# Substitutions in a minibinder against a Chloracidobacterium PNPLA domain-containing protein

The target was a PNPLA domain-containing protein from Chloracidobacterium, possibly a single domain of it: MPALRLTEPVSLALAAGGARGVAHVGALEALVAHGFRIREIVGSSVGALIAAYYAGVGLSLDEMRALGLGLASRHLLAWAAARRAPRFAQGYFRRRAGIVPEYLERLERASGRQLCHGVERIGLLAFDAVSGREILLHSEMPDFPLADATRGAVAIPFVYPARELRLGGRRLRLSDAGGRNRLPIEYLFAAPFAPRQIIVSDIANRLAHRRENAAKVEAWQARYPEMPIQVVTPDALGRGMLLYRQKDLADLVASGRAATEALLQGAPRPPSD

The starting design was a 65-residue minibinder: MSKEDAIKYVKLNLKLLKMLDNDDYTKEEIKDILYKIYKIKKKNFPDEDHFFDKMLEKIFGNFFY

Co-folded model of the target and the binder:
């Protein structure tokens, strides 16, 4: 495989994987600390969330880490409860939503702004129920709706109803595409993206899914044999994410950083299970 | 939302949050409470019903992929 070059910008593909997505923050930390410029990010599900908050809202990596470690399922469910609660209970449920209201508000305020951290383009993968197909909502679209695209791209059951919106005269009904397409690397090879080298962050927790992702990457590498395409595989195999214990999430962040550091220093890829 | 449905909605969500706070639940218990909440929402906000059918599957599945 062609080697990564520090002098070239990086395009990232960030896989779906729920709370395991905190490992993507570790990968970002290692890339930035090593001096790579991240120019493009495409993401599915939690990968889209990382792209939106890092490049769209402009969170620091320290804040990205804190957000990833601090968000629990009970916060999301309390927020959902508050939205439909009678007035006498709304305040109670909102107070239990933790950081959710603040970060949703920051996402809204970031819509229509330039991307941050030197990132030039993002793509947020969603499923559109109107067309019955995947759609990549990307930052080069006219009037790119960052907040609506992010809401459509992530797992809505905890936070949002299905998102109906109108974009360029089209009606869209967006939902999370992560179960259908865990790793949206193909979108980096279509306009408006222009990759010079690609890093894939693969957080699959099952060998079958890891093999599917690896085969997908191999197929794209075969089509572009001169393109550096490198895969980071944080230690996510067999990890249960139902219980959001802070130590398990911190281990995932560290694993993402370590796997990326090993790749960047030319170390052998960690063995698969 | 009727007064009866509003009280049920609040009680179910309080129970759900308490179960999560105490780590005292199974996946089936969470699914059952979410389904009861969904039924109240379907009755009172019928234009969301098809959304919840899809979302119940995603809630359950998103913990594991």
């Amino acid at each position: 495989m062609p080697a990564l070059r520090l002098t070239e910008p990086v395009s990232l593909a960030l896989a779906a994987g729920g709370a395991r997505g905190v490992a993507h923050v570790g990968a970002l930390e290692a890339l930035v600390a090593h001096g790579f410029r991240i120019r493009e990010i495409v993401g599915s599900s939690v990968g889209a969330l990382i792209a939106a908050y890092y490049a769209g809202v402009g969170l620091s990596l320290d804040e990205m880490r804190a957000l990833g470690l601090g968000l629990a399922s009970r916060h999301l469910l309390a927020w959902a409860a508050a939205r439909r609660a009678p007035r006498f209970a709304q305040g109670y449920f909102r107070r239990r939503a933790g950081i959710v209201p603040e970060y949703l508000e920051r996402l809204e305020r970031a819509s229509g702004r330039q991307l941050c951290h030197g990132v030039e383009r993002i793509g947020l993968l969603a499923f559109d129920a109107v067309s019955g197909r995947e759609i990549l909502l990307h930052s080069e679209m006219p009037d790119f709706p960052l907040a609506d695209a992010t809401r459509g791209a992530v797992a809505i059951p905890f936070v949002y109803p299905a998102r109906e919106l109108r974009l360029g005269g089209r009606r869209l009904r967006l939902s999370d595409a992560g179960g259908r397409n865990r790793l949206p690397i193909e979108y980096l090879f279509a306009a408006p993206f222009a990759p010079r080298q690609i890093i894939v962050s693969d957080i699959a927790n099952r060998l079958a899914h890891r093999r599917e992702n690896a085969a997908k990457v191999e197929a794209w590498q075969a089509r572009y044999p001169e393109m550096p395409i490198q895969v980071v595989t944080p230690d996510a195999l067999g990890r249960g994410m139902l219980l959001y214990r802070q130590k398990d999430l911190a281990d995932l962040v560290a694993s993402g950083r370590a796997a990326t550091e090993a790749l960047l220093q030319g170390a052998p890829r960690p063995p698969s299970d | 939302m009727s007064k009866e449905d509003a009280i049920k909605y609040v009680k179910l969500n309080l129970k759900l949050l308490k179960m999560l706070d105490n780590d005292d639940y199974t996946k089936e218990e969470i699914k059952d409470i979410l389904y009861k909440i969904y039924k109240i929402k379907k009755k009172n906000f019928p234009d969301e019903d098809h959304f919840f059918d899809k979302m119940l599957e995603k809630i359950f599945g998103n913990f594991f992929y």

All structures and binding effects described here were inferred by computation, not observed in experiments.

The site centred on a helical, largely nonpolar patch of the target, including L77, A81, P86, F88, Y92 and F93, flanked by R74 and R84. The binder's first helix lay along this patch, and its D21 and E48 formed salt bridges with R74 and R84, respectively. Binder I59 and F63 reached the target's loop residues F158 and L242. In each round, a variant was compared with its parent, the best design up to that point.

## Round 1: A6Y

A6Y, in the binder's first helix, was predicted to be damaging. Alanine had rested against target P86, whereas the tyrosine variant could not be placed reliably on the target. There may have been too little room beside the proline for a ring.

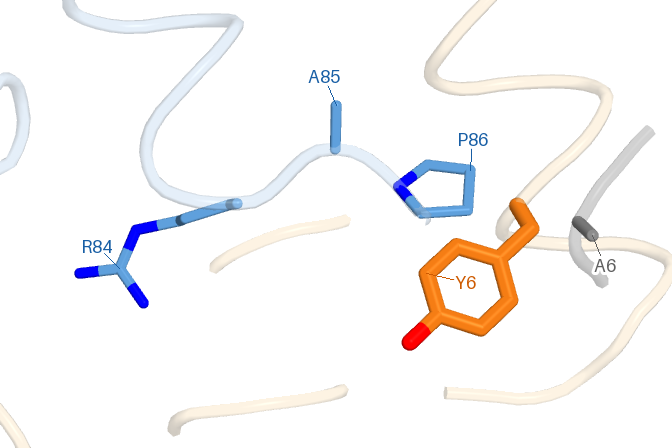
A6Y near target R84, A85 and P86, with the old side chain in gray, the new one in orange and target residues in blue. Here and below, any dashes link polar atoms that lie close in one sampled model; the text follows the consensus of the predictions, so the two can differ.

## Round 2: Y9K

Y9K came out far behind in the prediction. From the first helix, tyrosine had contacted target A81, R84 and A85 and hydrogen-bonded to the A81 backbone. No dependable binding mode emerged with lysine, which plausibly suffered both from losing the ring and from bringing a positive charge toward R84.

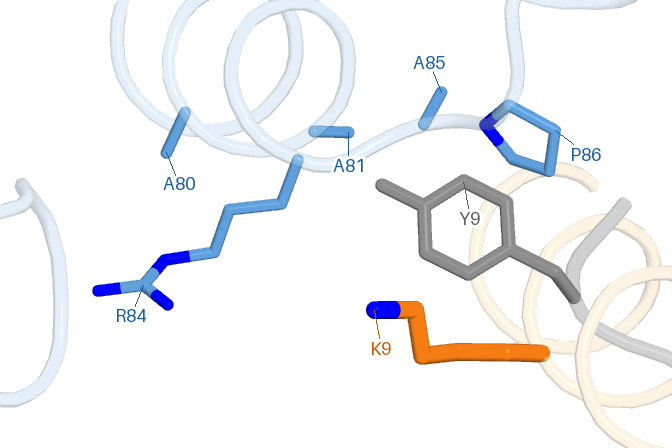
Y9K beside target A80, A81, R84, A85 and P86.

## Round 3: K41E

With K41E in the second helix, the design was expected to be a much weaker binder. Lysine had lain against target R84, so an opposite charge might have seemed attractive. The variant's position on the target was uncertain, however, and the contacts did not explain the loss.

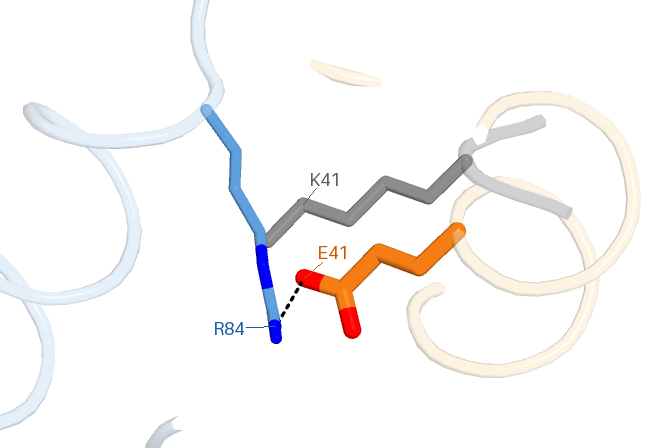
K41E beside target R84.

## Round 4: L17F

The prediction put L17F behind the parent. This first-helix leucine had nestled among target R74, L77, A78 and F93. Phenylalanine gave no reliable complex, suggesting that shape mattered here as well as hydrophobicity.

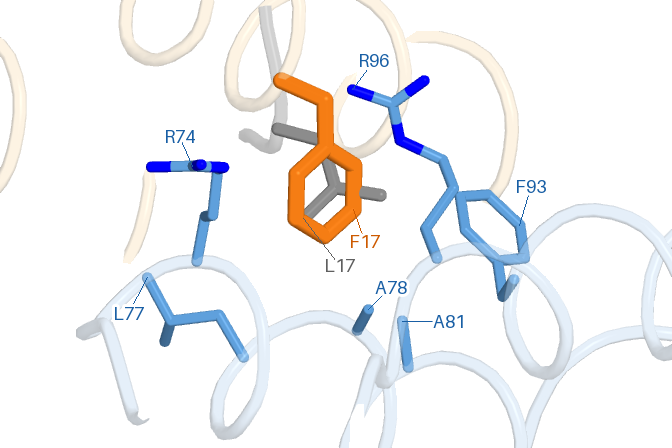
L17F among target R74, L77, A78, A81, F93 and R96.

## Round 5: V10W

V10W was predicted to be severely damaging. Valine, also on the first helix, had fitted against target P86, F88 and F93. The tryptophan variant had no well-defined placement, probably because its large indole could not occupy the same space.

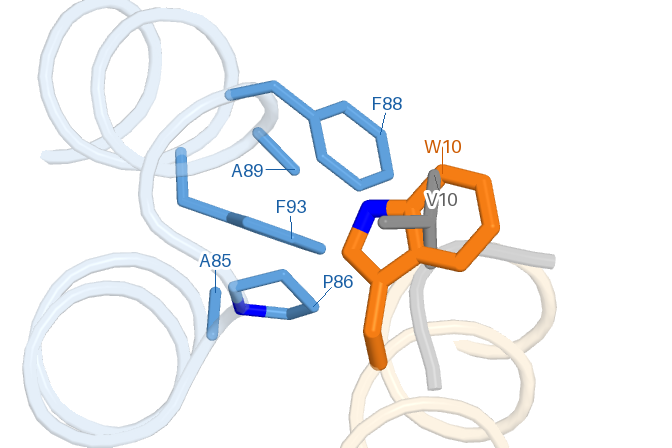
V10W near target A85, P86, F88, A89 and F93.

## Round 6: L17E

L17E was expected to give a weaker binder. Glutamate gave up leucine's contacts with target R74, L77, A78 and F93, instead forming a hydrogen bond with Y92 and a salt bridge with R96. These polar links apparently could not repay the loss of a well-fitted nonpolar side chain.

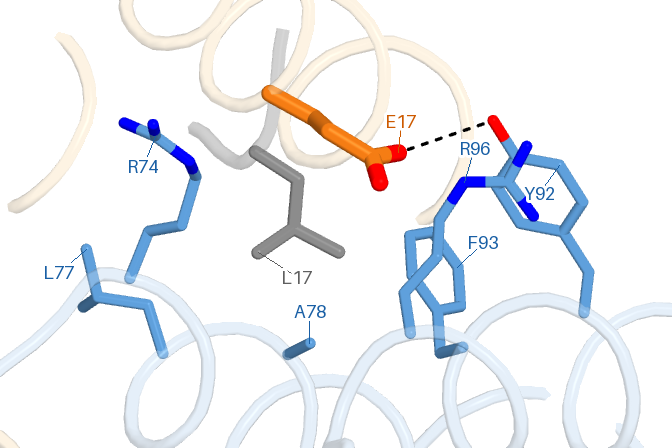
L17E with target R74, L77, A78, Y92, F93 and R96.

## Round 7: Y9Q

Y9Q fell behind in the prediction. Glutamine touched target R84 and hydrogen-bonded to its backbone, but lost tyrosine's contacts with A81 and A85. The binder shifted: its M55 reached target G179, its E48 lost the salt bridge to R84, and its K41 brought a like charge near that arginine. Together with Y9K, this suggested that the broad ring helped seat the helix.

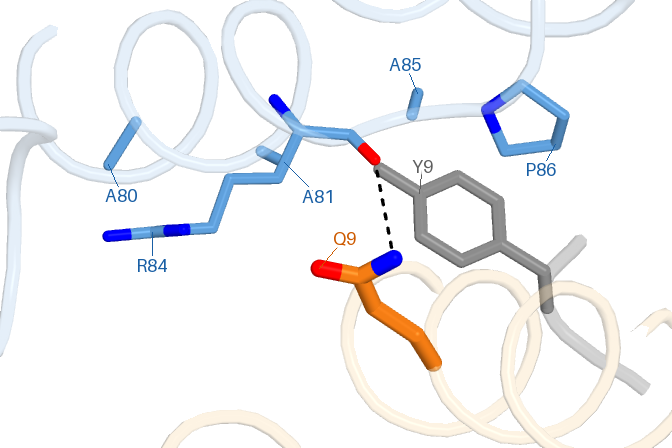
Y9Q beside target A80, A81, R84, A85 and P86.

## Round 8: K27F

In the second helix, K27F was predicted to be damaging. Lysine had made no persistent contact with the target, yet the variant could not be positioned with any certainty. The contacts offered no explanation.

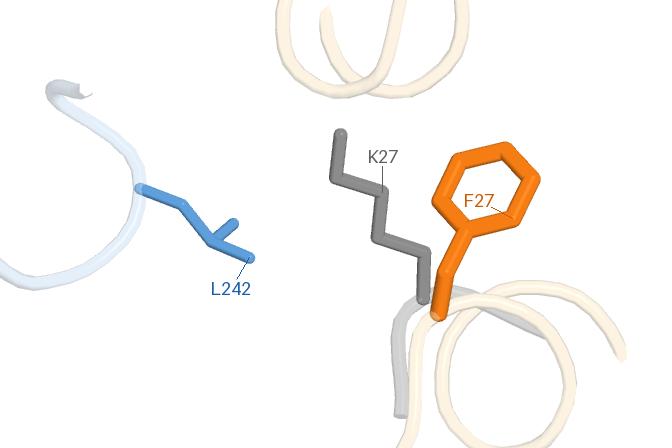
K27F near target L242, with the variant superimposed on the parent's pose.

## Round 9: D23G

D23G was predicted to be tolerated, leaving the variant about level with the parent. Neither residue at this loop position engaged the target consistently, although the binder moved and its K41 lost contact with target R84. The starting design remained the parent.

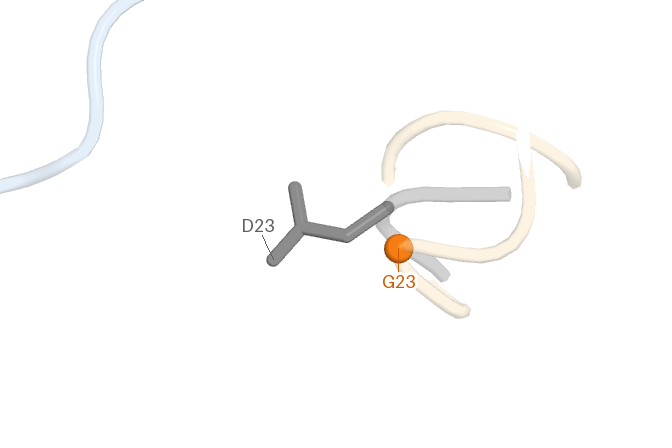
D23G, with the parent superimposed on the new pose and no target residue near enough to draw.

## Round 10: F63G

F63G came out ahead in the prediction. Phenylalanine in the binder's tail had leaned on target L242, while glycine only grazed N205, G240 and M241. The binder shifted, and its K41 parted from target R84. A smaller, more flexible residue may have let the tail settle more comfortably. F63G was carried forward.

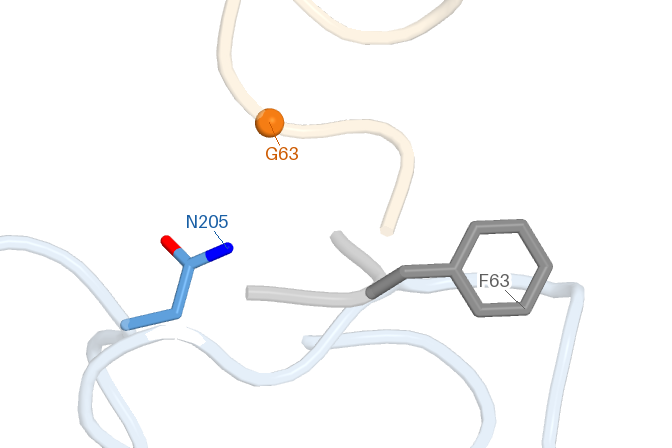
F63G near target N205, with the parent superimposed on the new pose.

## Round 11: L14S

Added to the F63G parent, L14S was expected to weaken binding. Leucine on the first helix had touched target Y92 and F93, but serine retained only Y92. As the binder moved, its L17, I59 and Y65 gained contacts with target R96, L242 and G178, respectively, while its D21 lost a salt bridge to R96. A small polar side chain probably covered the aromatic pair poorly.

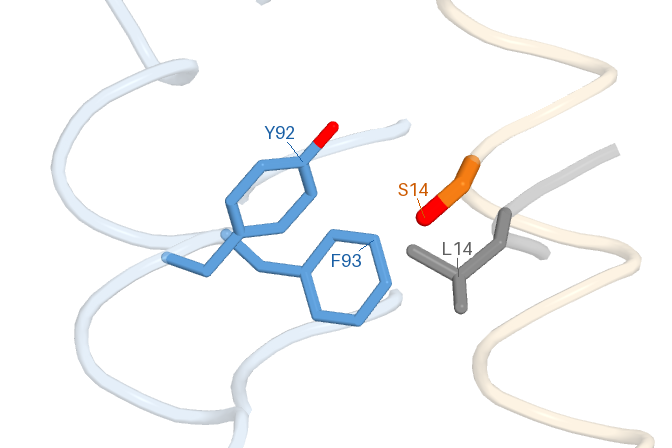
L14S beside target Y92 and F93.

## Round 12: Y65S

Y65S trailed the parent in the prediction. The binder's terminal tyrosine had only brushed target G238, R239, G240 and L243. Serine made no lasting contact, and the binder shifted. Those light contacts may have helped, but they were thin evidence for a cause.

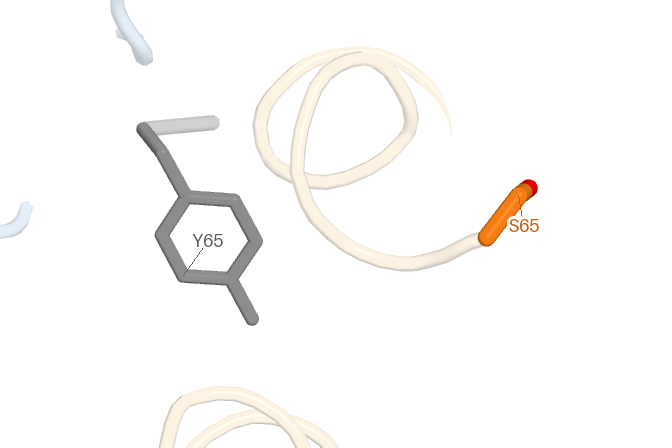
Y65S, with the parent superimposed on the new pose and no target residue within drawing range.

## Round 13: L34H

L34H was predicted to be highly damaging. This second-helix leucine had scarcely reached target L77, and histidine had no regular partner on the target. Binder K41 and F60 even gained contacts with target R84 and L242, so the interface did not account for the result. The more polar histidine might have disturbed packing between the binder's own helices.

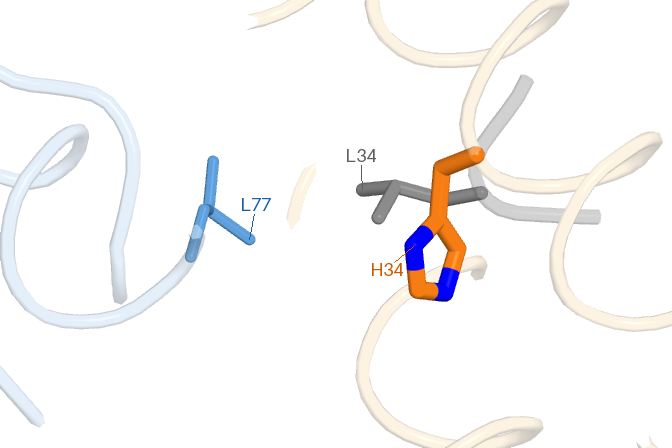
L34H near target L77.

## Round 14: F51D

F51D was predicted to be highly advantageous. In the loop before the third helix, phenylalanine had contacted target F127, whereas aspartate lay against F158. Binder L17 and L20 gained contacts with target R96 and L77, although binder Y9 lost both its packing and its hydrogen bond with A81, and K41 approached the like charge of R84.

Aspartate is no obvious partner for an aromatic ring, so the benefit may have come from releasing the F127 contact and letting the binder sit better overall. F51D joined F63G in the parent.

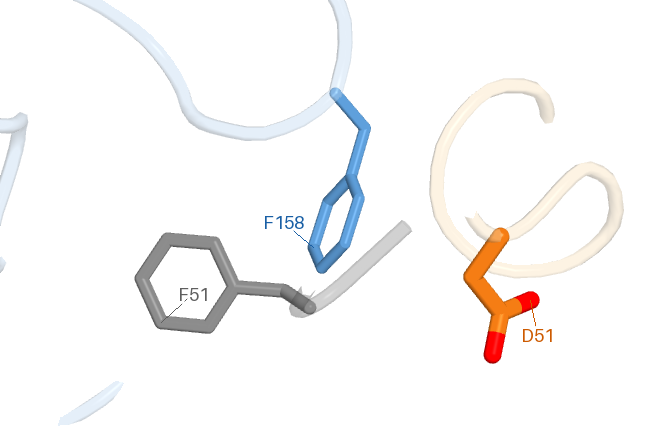
F51D beside target F158, with the previous parent superimposed on the new pose.

## Round 15: K41I

K41I came out about even in the prediction and was not retained. Isoleucine kept contact with target R84 without the like charge, but lost lysine's hydrogen bond to the F158 backbone. Binder Y9 recovered its interactions with target A81, while binder V10, D21 and E48 lost theirs with A89, R96 and P161, respectively. Gains and losses seemingly cancelled. Read alongside K41E, this suggested that the position needed no positive charge but accepted a negative one poorly.

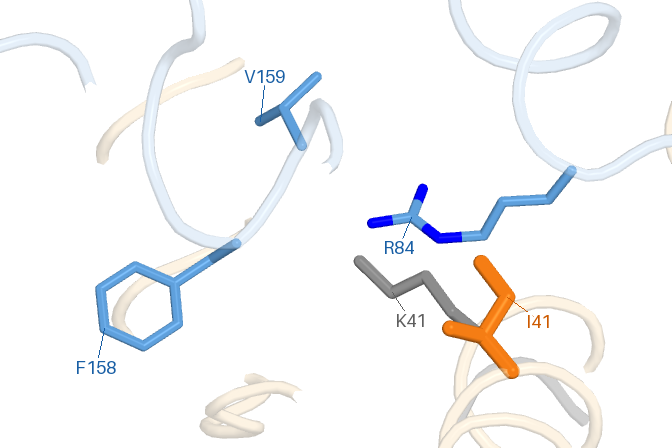
K41I with target R84, F158 and V159.

## Round 16: V10L

The V10L variant was expected to be a weaker binder. Leucine kept valine's contacts with target F88, A89 and F93 but lost P86. Binder A6 also left P86, and D21 lost its salt bridge to target R96. As with tryptophan, extra bulk probably spoiled the close approach of the helix.

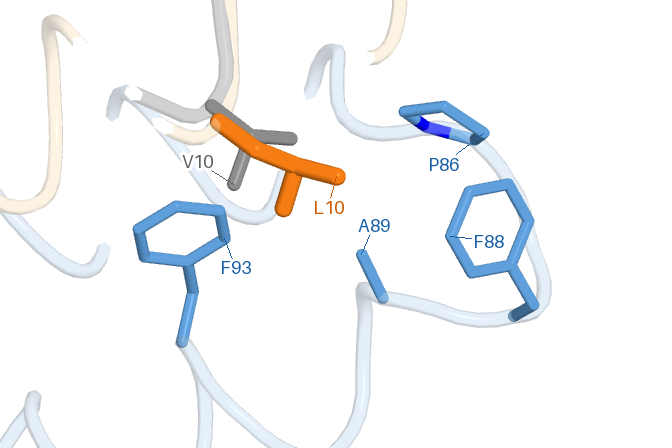
V10L among target P86, F88, A89 and F93.

## Round 17: H50F

The prediction placed H50F far behind the parent. Histidine in this binder loop had only skimmed target F158, and phenylalanine made fuller contact. Binder Y9 regained its hydrogen bond to target A81, while binder E48 lost contact with P161. These changes did not explain so large a setback, though the new ring may have distorted the loop.

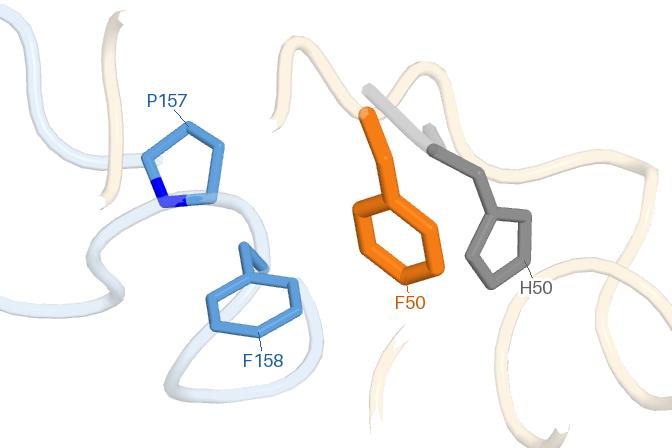
H50F beside target P157 and F158.

## The resulting design: F51D/F63G

The best design of the series carried F51D/F63G: MSKEDAIKYVKLNLKLLKMLDNDDYTKEEIKDILYKIYKIKKKNFPDEDHDFDKMLEKIFGNGFY

It came out far ahead of the starting design in the prediction, with a confidently modelled interface.

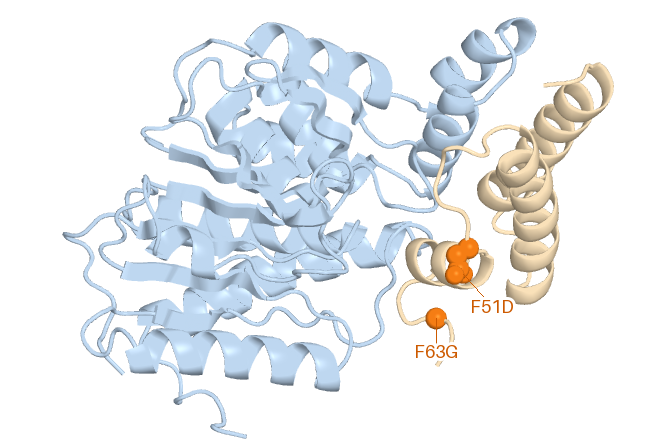
The whole complex, with the target in pale blue, the binder in pale orange and the F51D/F63G positions as orange spheres.

## What this target wants from a binder

The predictions favored a first helix closely matched to the target's nonpolar patch: small A6 and compact V10 near P86, aromatic Y9 against R84 and A85, and leucines at 14 and 17 around F93. Acidic binder residues met the flanking arginines, D21 pairing with R74 and R96 and E48 with R84, although neither was varied.

In the best design, binder D49, D51, K54 and M55 also surrounded target F158, and the backbone of binder I59 hydrogen-bonded to L242 and L243. Aspartate at binder position 51 and glycine at 63 were both preferred to phenylalanine, while position 41 accepted lysine or isoleucine.

The predictions disfavored added bulk at binder positions 6, 10 and 17, the polar or charged replacements tried at 9, 14, 17, 34 and 65, glutamate at 41, and phenylalanine at 27 or 50.